User: Which surface of Death-on-curing protein does this antibody Fv cover?

Target: MIEPEWILPSLVETIHQEQIDEHGGLAGVRDAGLLDSALARPRQLFSFGDPDLCDLAAAYAFGLARNHPFLDGNKRTAFVVCELFLVINKASLSADDETCIKTMLALASGSMTEQAYADWLRSVTRLVP

Starting design: VH: QVQLQESGPGLVKPSETLSLTCTVSGFDLDYNAWHWVRQAPGKGLEWLGVILLLILAFYNTPFTSRLTISVDTSKNQFSLKLSSVTAADTAVYYCARGLQMLLLHWGQGTLVTVSS VL: EIVLTQSPDFQSVTPKEKVTITCRASQSVGSTLHWYQQKPDQSPKLLIKHASTLESGIPSRFSGSGSGTDFTLTINSLEAEDAATYYCQQGDDLQVTFGQGTKLEIK

Predicted structure:
Amino acid sequence: MIEPEWILPSLVETIHQEQIDEHGGLAGVRDAGLLDSALARPRQLFSFGDPDLCDLAAAYAFGLARNHPFLDGNKRTAFVVCELFLVINKASLSADDETCIKTMLALASGSMTEQAYADWLRSVTRLVP
Amino acid sequence: QVQLQESGPGLVKPSETLSLTCTVSGFDLDYNAWHWVRQAPGKGLEWLGVILLLILAFYNTPFTSRLTISVDTSKNQFSLKLSSVTAADTAVYYCARGLQMLLLHWGQGTLVTVSS
Amino acid sequence: EIVLTQSPDFQSVTPKEKVTITCRASQSVGSTLHWYQQKPDQSPKLLIKHASTLESGIPSRFSGSGSGTDFTLTINSLEAEDAATYYCQQGDDLQVTFGQGTKLEIK
């Protein structure tokens, strides 16, 4: 595949701050190393695997939701970053809010694997012409 | 095919507010980044600011007290307001669609002259 | 504030020659450095994104290289239509800056 547009790390932190401002919780990075690792995960998958866009979006979501790099708002930030990655790479996610919340909770808790989350994304995502 | 079209008055008096609108076709405003850039006659490009995710605005530091970028999703437009203008604000003003901070598509530009 | 310094400011060149324009960033921007072409009385046009990726529809005589602080735009066989001003651009810190521009003219 052609190398996608990657989400700027500074934008991920800004998205996190906005999620805290809107929904509450403690702002700030809990672990900068885990944040770096979460944001490196999609690039590593691109370099060493054979991913599609949904695999890469899922890698963003998994890294942020499971590494828990922020004090609060990791799941909300993970989902917004995941959807933004798809949109800036000409893909559109069409799923209702309840399903998006349930799958993110499952990903974060470990009851849904990264691969299963990618498969779910693939089932609800369409390429935009 | 994205098309961006700047519109607004070509002449603004000093101390007044410069107001421009960019009409976007081919994309919704939701996840793209929407930039304003200007170019004074014979000079280089000067970034003014961006709005993304409909609400996150970032402005070039010298403009933070004078500049507002806003969106009107019902008209698929985003706008620039620059207050307290002087002759130094005379420029061609461009709107642009960004993929984050990569300025992929540019409008044709509109000249705004600040003069008495 | 990331300052981008281009070299040269101006160059008069003969068709078919190779042209090299440099851009130096005051601090590392990784590969997040883009090149634009602006012909007289036209809007800027994206040529190269992410230091080295050629934008769709741009002739293969254009290429880019570099990472960190030092970047290069190369035109391998200049055409008359390439007479324009060229700008490098970054936005790594959510503050977009452009280089001062390099004007190419045809001899």

Reply: It covers a largely hydrophobic helical face formed by Leu11, Thr14, Ile15, Leu84, Val87 and Ile88, bordered by Glu18 and Glu83, along with the stretch from Glu5 to Ser10. All structures and binding effects discussed here are computed, not measured in a laboratory.

Binder residues carry a VH or VL label, and unlabelled residues belong to the target. Numbering is sequential along each chain, with no antibody scheme. Each candidate is compared with the template, meaning the best design so far.

User: What does VH L99Y do in CDR-H3?

Reply: It is predicted to impair binding. VH Leu99 only grazes Glu5 and Ile88, whereas tyrosine rests against both. The added contact does not explain the decline, and the starting design remains the template.

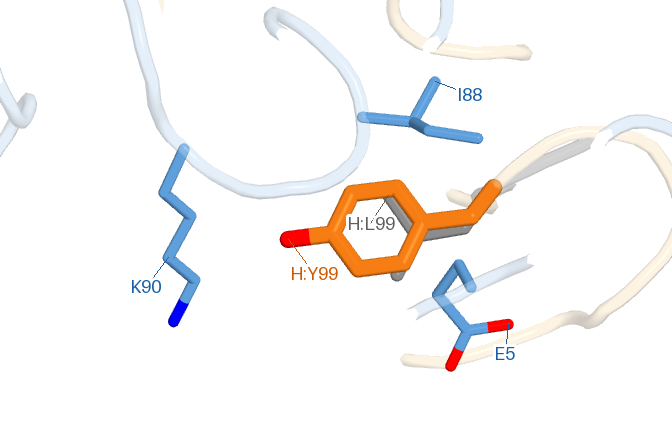
VH L99Y beside target Glu5, Ile88 and Lys90, with the old side chain gray, the new one orange and target residues blue. Throughout, dashed lines are the polar contacts of just the one model drawn; the discussion ignores those that don't recur across predictions.

User: What about VL L94V in CDR-L3?

Reply: This candidate scores far above the template and replaces it. VL Leu94 lies against Ser10, while valine also reaches Leu11 and Thr14 and hydrogen-bonds to Ser10 through its backbone. The shorter side chain probably lets the loop settle against the helix. Meanwhile, VH Tyr31 trades Glu83 and Leu84 for Ser92 and Val128.

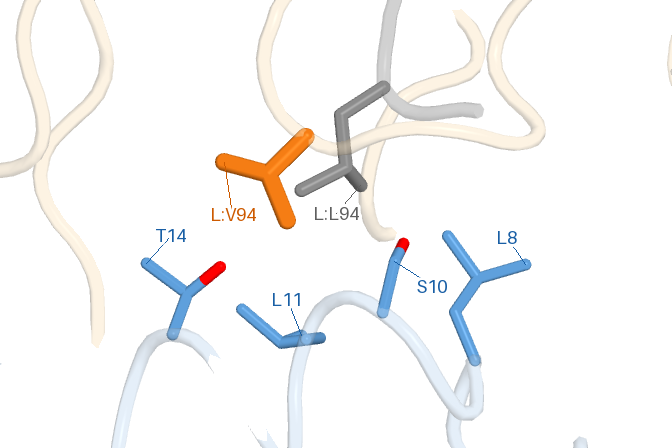
VL L94V with target Leu8, Ser10, Leu11 and Thr14.

User: How does VH L99Y fare on this new template?

Reply: Here it is predicted to impair binding severely. VH Leu99 now sits against Glu5, but tyrosine only skims Glu5 and Lys90, and VL Val94 loses its packing with Ser10. The ring seems a poor fit in either background, so leucine stays.

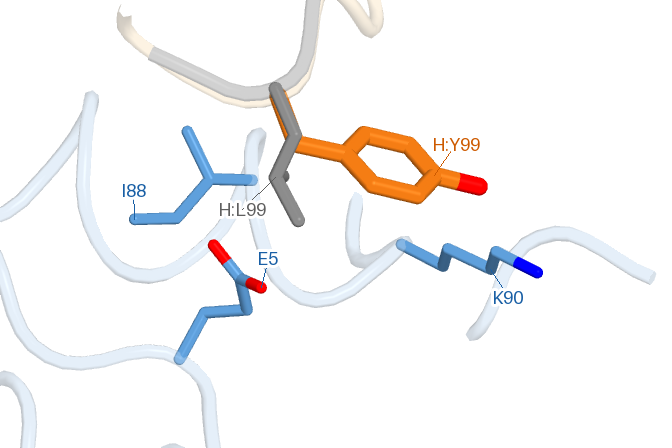
VH L99Y near target Glu5, Ile88 and Lys90.

User: And VL V94I?

Reply: It scores below the template. Isoleucine keeps the Thr14 contact but gives up Leu11 and Ser10, including the backbone hydrogen bond. Since leucine also trails valine, the site appears too tight for an extra carbon.

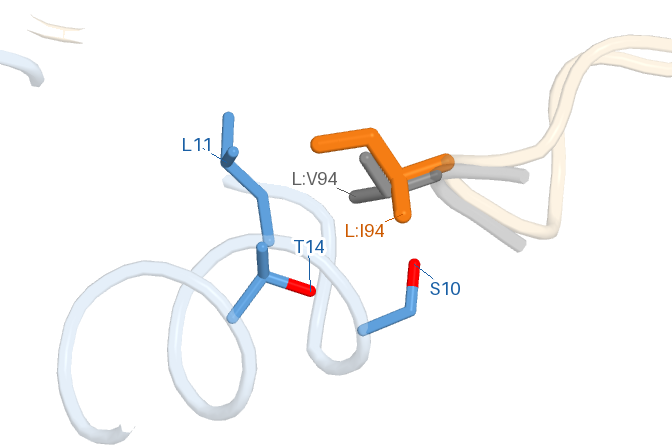
VL V94I with target Ser10, Leu11 and Thr14.

User: Suppose VH A33F in CDR-H1 is combined with VL T32H in CDR-L1?

Reply: The pair is predicted to improve binding, and both mutations join the template. Neither original residue touches the target consistently. VH Phe33 nestles against Leu11, Leu84 and Ile88, a nonpolar patch suited to a phenyl ring, while VL His32 meets Leu8. Nearby, VH Leu52 switches from Leu11 to Leu84, and VH Gln100 lets go of Leu11 and Ile88. Covering more hydrophobic surface plausibly helps, though neither mutation can be credited alone.

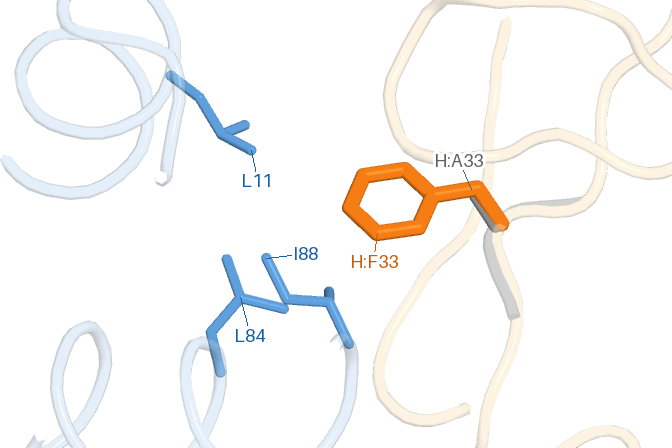
VH A33F with target Leu11, Leu84 and Ile88.

User: What happens with VH Q100V in CDR-H3?

Reply: That candidate scores far below the template. VH Gln100 hydrogen-bonds to Glu5 and to the backbone of Trp6 and Leu8. Valine touches Leu8 and Ile88, but its side chain cannot form those bonds, which likely leaves the target's loop without a polar partner. Packing also lapses between VH Met101 and Leu8, and between VL Val94 and Ser10.

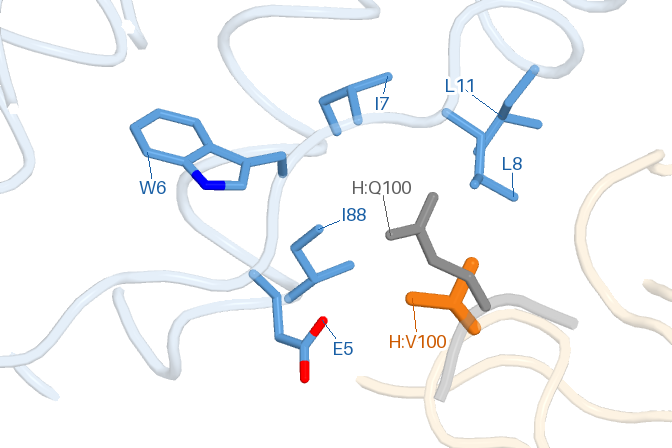
VH Q100V with target Glu5, Trp6, Ile7, Leu8, Leu11 and Ile88.

User: How about VH Y31P in CDR-H1 with VH L56I in CDR-H2?

Reply: Predicted binding is about the same, so the template stands. Proline retains Val87 but lacks the tyrosine's contacts with Ser92 and Val128, while isoleucine meets Glu18 as leucine does. VH Gln100 regains Leu11 and Ile88, VH Leu53 leaves Val87, and VL Val94 loses its bond to Ser10. These shifts may offset one another.

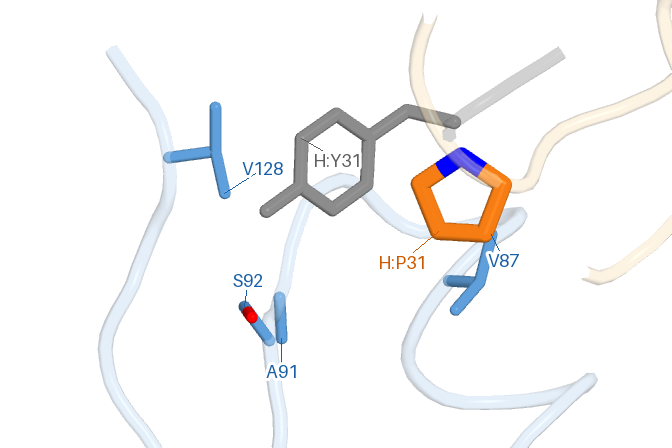
VH Y31P with target Val87, Ala91, Ser92 and Val128.

User: What is the effect of VH D30Y in CDR-H1?

Reply: It is predicted to improve binding and is carried forward. VH Asp30 merely brushes Val87, whereas tyrosine leans on it and hydrogen-bonds to Glu83. The benefit may come from covering the valine, from removing a negative charge near the glutamate, or from both. Across the interface, a hydrogen bond to Ser10 passes from the backbone of VL Asp92 to VL Asp93.

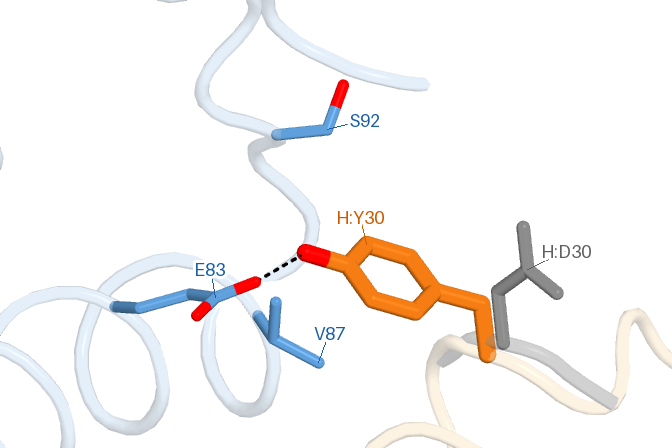
VH D30Y with target Glu83, Val87 and Ser92.

User: Where does VH F33Y land?

Reply: It scores far below the template. Tyrosine touches Leu11, Leu84 and Ile88 just as phenylalanine does, so those contacts alone do not explain the drop. A likely cause is the cost of burying a hydroxyl among nonpolar side chains. In addition, Ser10 loses its packing with VL Val94 and bonds to the VL Asp92 backbone in place of VL Asp93.

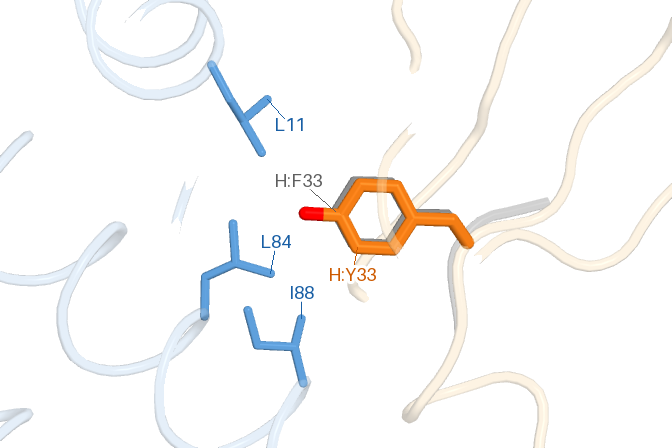
VH F33Y with target Leu11, Leu84 and Ile88.

User: And VH Y31F?

Reply: It scores about level with the template, which keeps its tyrosine. Phenylalanine preserves the packing with Val87, Ser92 and Val128 and adds Lys90, but drops the hydrogen bond to Ser92. That bond apparently contributes little.

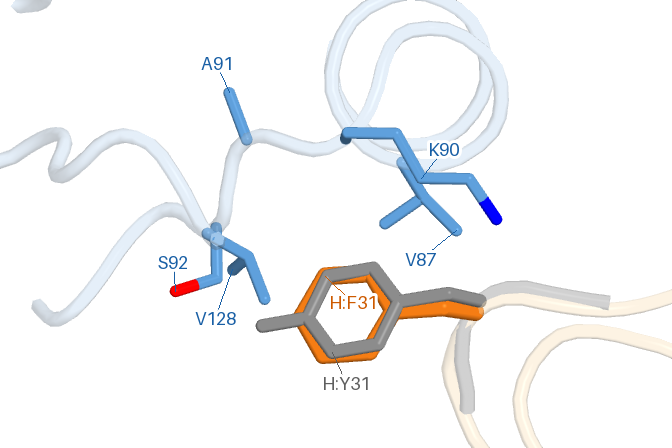
VH Y31F with target Val87, Lys90, Ala91, Ser92 and Val128.

User: What does VL D92N do in CDR-L3?

Reply: Predicted binding hardly changes, and the mutation is not kept. Aspartate and asparagine both make only glancing contact with Leu8 and Ser10, so the charge here seems unimportant.

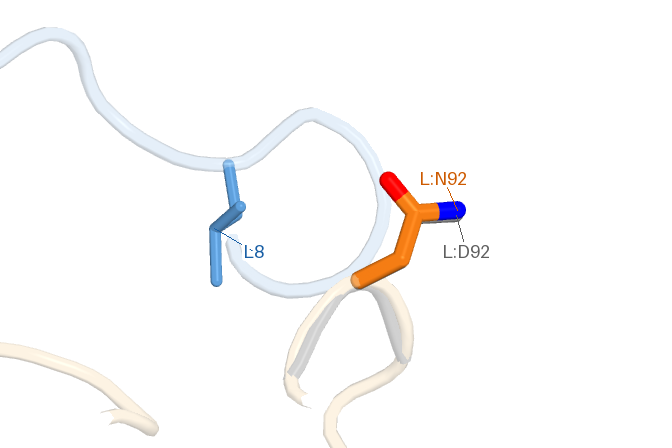
VL D92N beside target Leu8.

User: What if VH Y31H comes together with VL D92W?

Reply: The candidate scores on a par with the template, and neither mutation is adopted. VH His31 holds on to Val87, Val128 and the Ser92 hydrogen bond, and adds a bond to the Ala91 backbone. VL Trp92 comes closer than aspartate, lying against Pro9 and bonding through its backbone to Ser10, which VL Asp93 releases. VH Gln100 also picks up Ile88. Extra contacts evidently need not add up to a predicted gain.

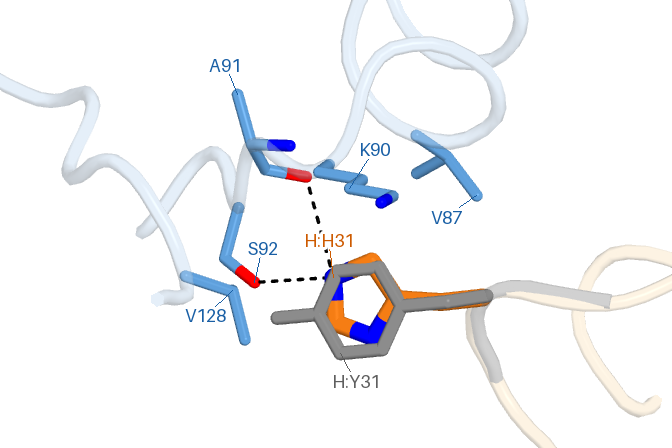
VH Y31H with target Val87, Lys90, Ala91, Ser92 and Val128.

User: How does VH Y31N compare?

Reply: It leaves predicted binding essentially unchanged, and the template stays. Asparagine keeps only Val128 among the tyrosine's partners, while VH Gln100 gains Ile88. Giving up Val87 and Ser92 at no evident cost suggests that this position bears little of the load.

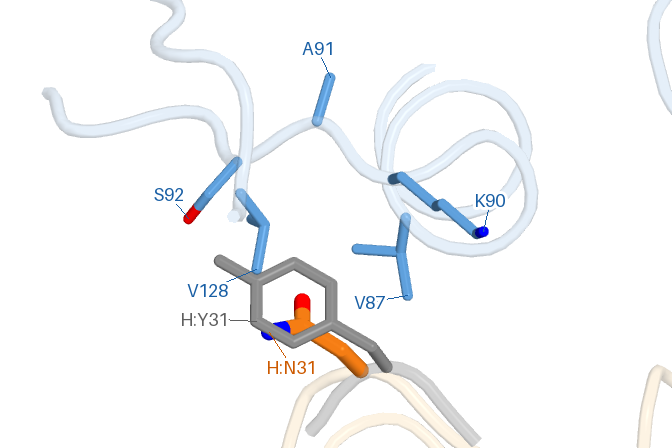
VH Y31N with target Val87, Lys90, Ala91, Ser92 and Val128.

User: What about VH L56K plus VL V94N?

Reply: Together they are predicted to impair binding greatly. VH Lys56 scarcely reaches Glu18 despite its opposite charge, whereas leucine rests against it. VL Asn94 hydrogen-bonds to Ser10 and Thr14 but loses valine's packing with those residues and Leu11. VH Tyr30 also leaves Glu83 and Val87, VH Tyr31 moves its hydrogen bond from Ser92 to Glu83, and VL His50 bonds to Glu5. The new polar contacts seem not to repay the lost packing, though the blame cannot be divided between the mutations.

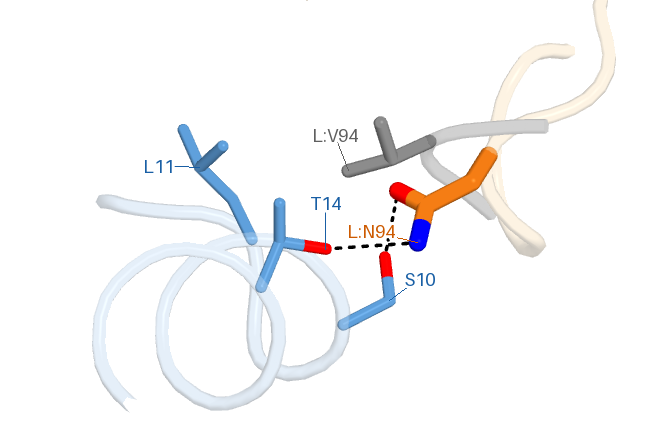
VL V94N with target Ser10, Leu11 and Thr14.

User: And VH L56F with VL G91R, which sits in CDR-L3?

Reply: This combination scores far below the template. VH Phe56 extends beyond Glu18 to Ile15 and Val80, and VL Arg91 presses on Leu8, which glycine only brushes. However, the antibody shifts on the target, separating VH Tyr30 from Val87, VH Tyr31 from Val128 and VH Phe58 from Ile15. Added bulk at either site, or both, may be pushing it out of place.

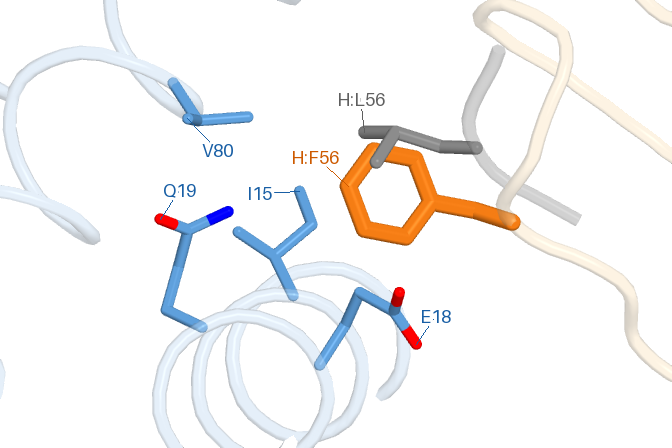
VH L56F with target Ile15, Glu18, Gln19 and Val80.

User: What comes of VH L53Y in CDR-H2 with VL D93T in CDR-L3?

Reply: The pair is predicted to impair binding and is set aside. VH Tyr53 keeps leucine's contact with Val87 but exchanges Leu84 for packing and a hydrogen bond with Glu83. VL Thr93 loses the aspartate's bond to Ser10, which turns to the VL Asp92 backbone. Packing also disappears between VH Phe58 and Leu11, and between VL Val94 and Ser10. Reduced hydrophobic coverage could be the cause, but either mutation may be responsible.

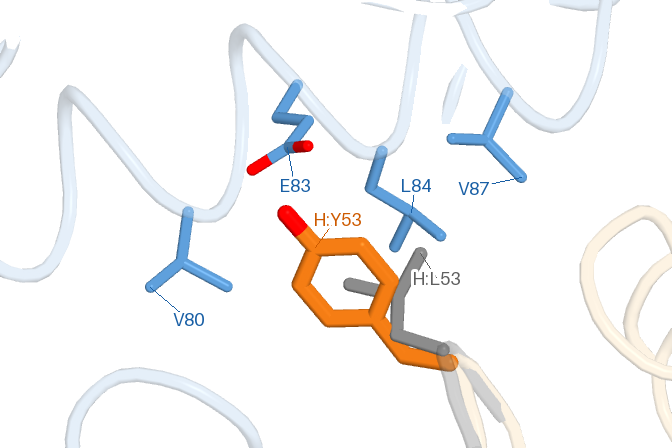
VH L53Y with target Val80, Glu83, Leu84 and Val87.

User: How does VH Y30W fare?

Reply: It scores about even with the template, so tyrosine remains. Tryptophan lies against Glu83 and Val87 without the hydrogen bond to Glu83. This suggests that tyrosine's advantage over aspartate comes from being large and uncharged more than from its hydroxyl.

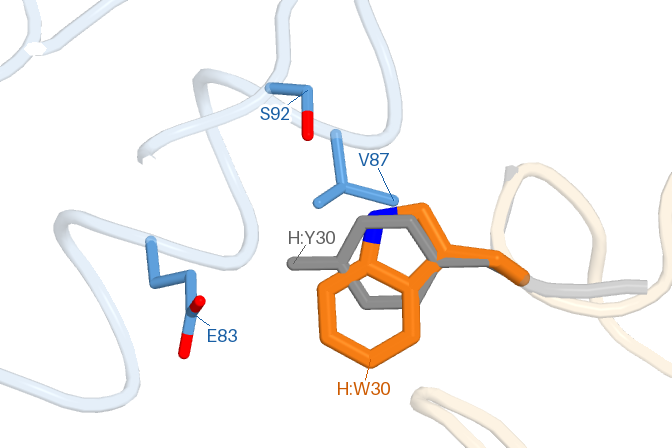
VH Y30W with target Glu83, Val87 and Ser92.

User: Which design ranks highest overall?

Reply: The one carrying VH D30Y, VH A33F, VL T32H and VL L94V. It scores far above the starting design, and its interface is predicted with confidence.

Final design: VH: QVQLQESGPGLVKPSETLSLTCTVSGFDLYYNFWHWVRQAPGKGLEWLGVILLLILAFYNTPFTSRLTISVDTSKNQFSLKLSSVTAADTAVYYCARGLQMLLLHWGQGTLVTVSS VL: EIVLTQSPDFQSVTPKEKVTITCRASQSVGSHLHWYQQKPDQSPKLLIKHASTLESGIPSRFSGSGSGTDFTLTINSLEAEDAATYYCQQGDDVQVTFGQGTKLEIK

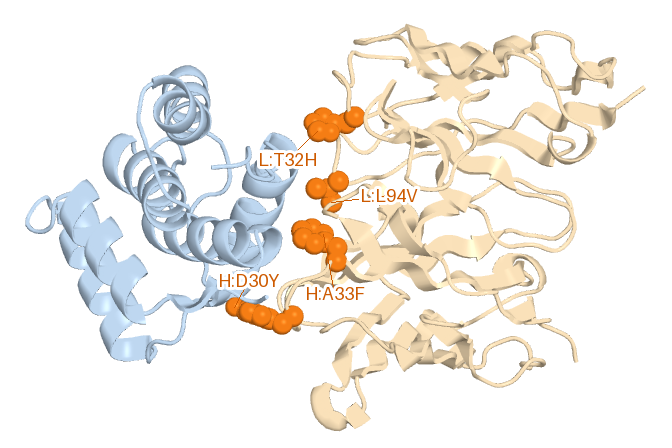
The whole final complex, with the target pale blue, the binder pale orange and the side chains that differ from the start as orange spheres.

User: What does this target want from a binder?

Reply: The predictions favor closely fitted nonpolar side chains on the helices and a polar partner for the neighboring loop. That means phenylalanine at VH 33 against Leu11, Leu84 and Ile88, a compact valine at VL 94 against Ser10, Leu11 and Thr14, and glutamine at VH 100 to bond with Glu5 and the backbone of Trp6 and Leu8. At VH 30, they favor a large aromatic residue beside Glu83 and Val87.

VH Leu53, VH Leu56, VL His32 and VL Asp93 supply surrounding contacts, although their individual worth is uncertain because they change only in pairs. VH 31 and VL 92 tolerate varied side chains.

The predictions argue against a hydroxyl on the VH 33 ring, tyrosine at VH 99, valine at VH 100, and leucine or isoleucine at VL 94. They also disfavor making VH 56 and VL 94 polar together, or enlarging VH 56 and VL 91 together, even when those changes create new contacts.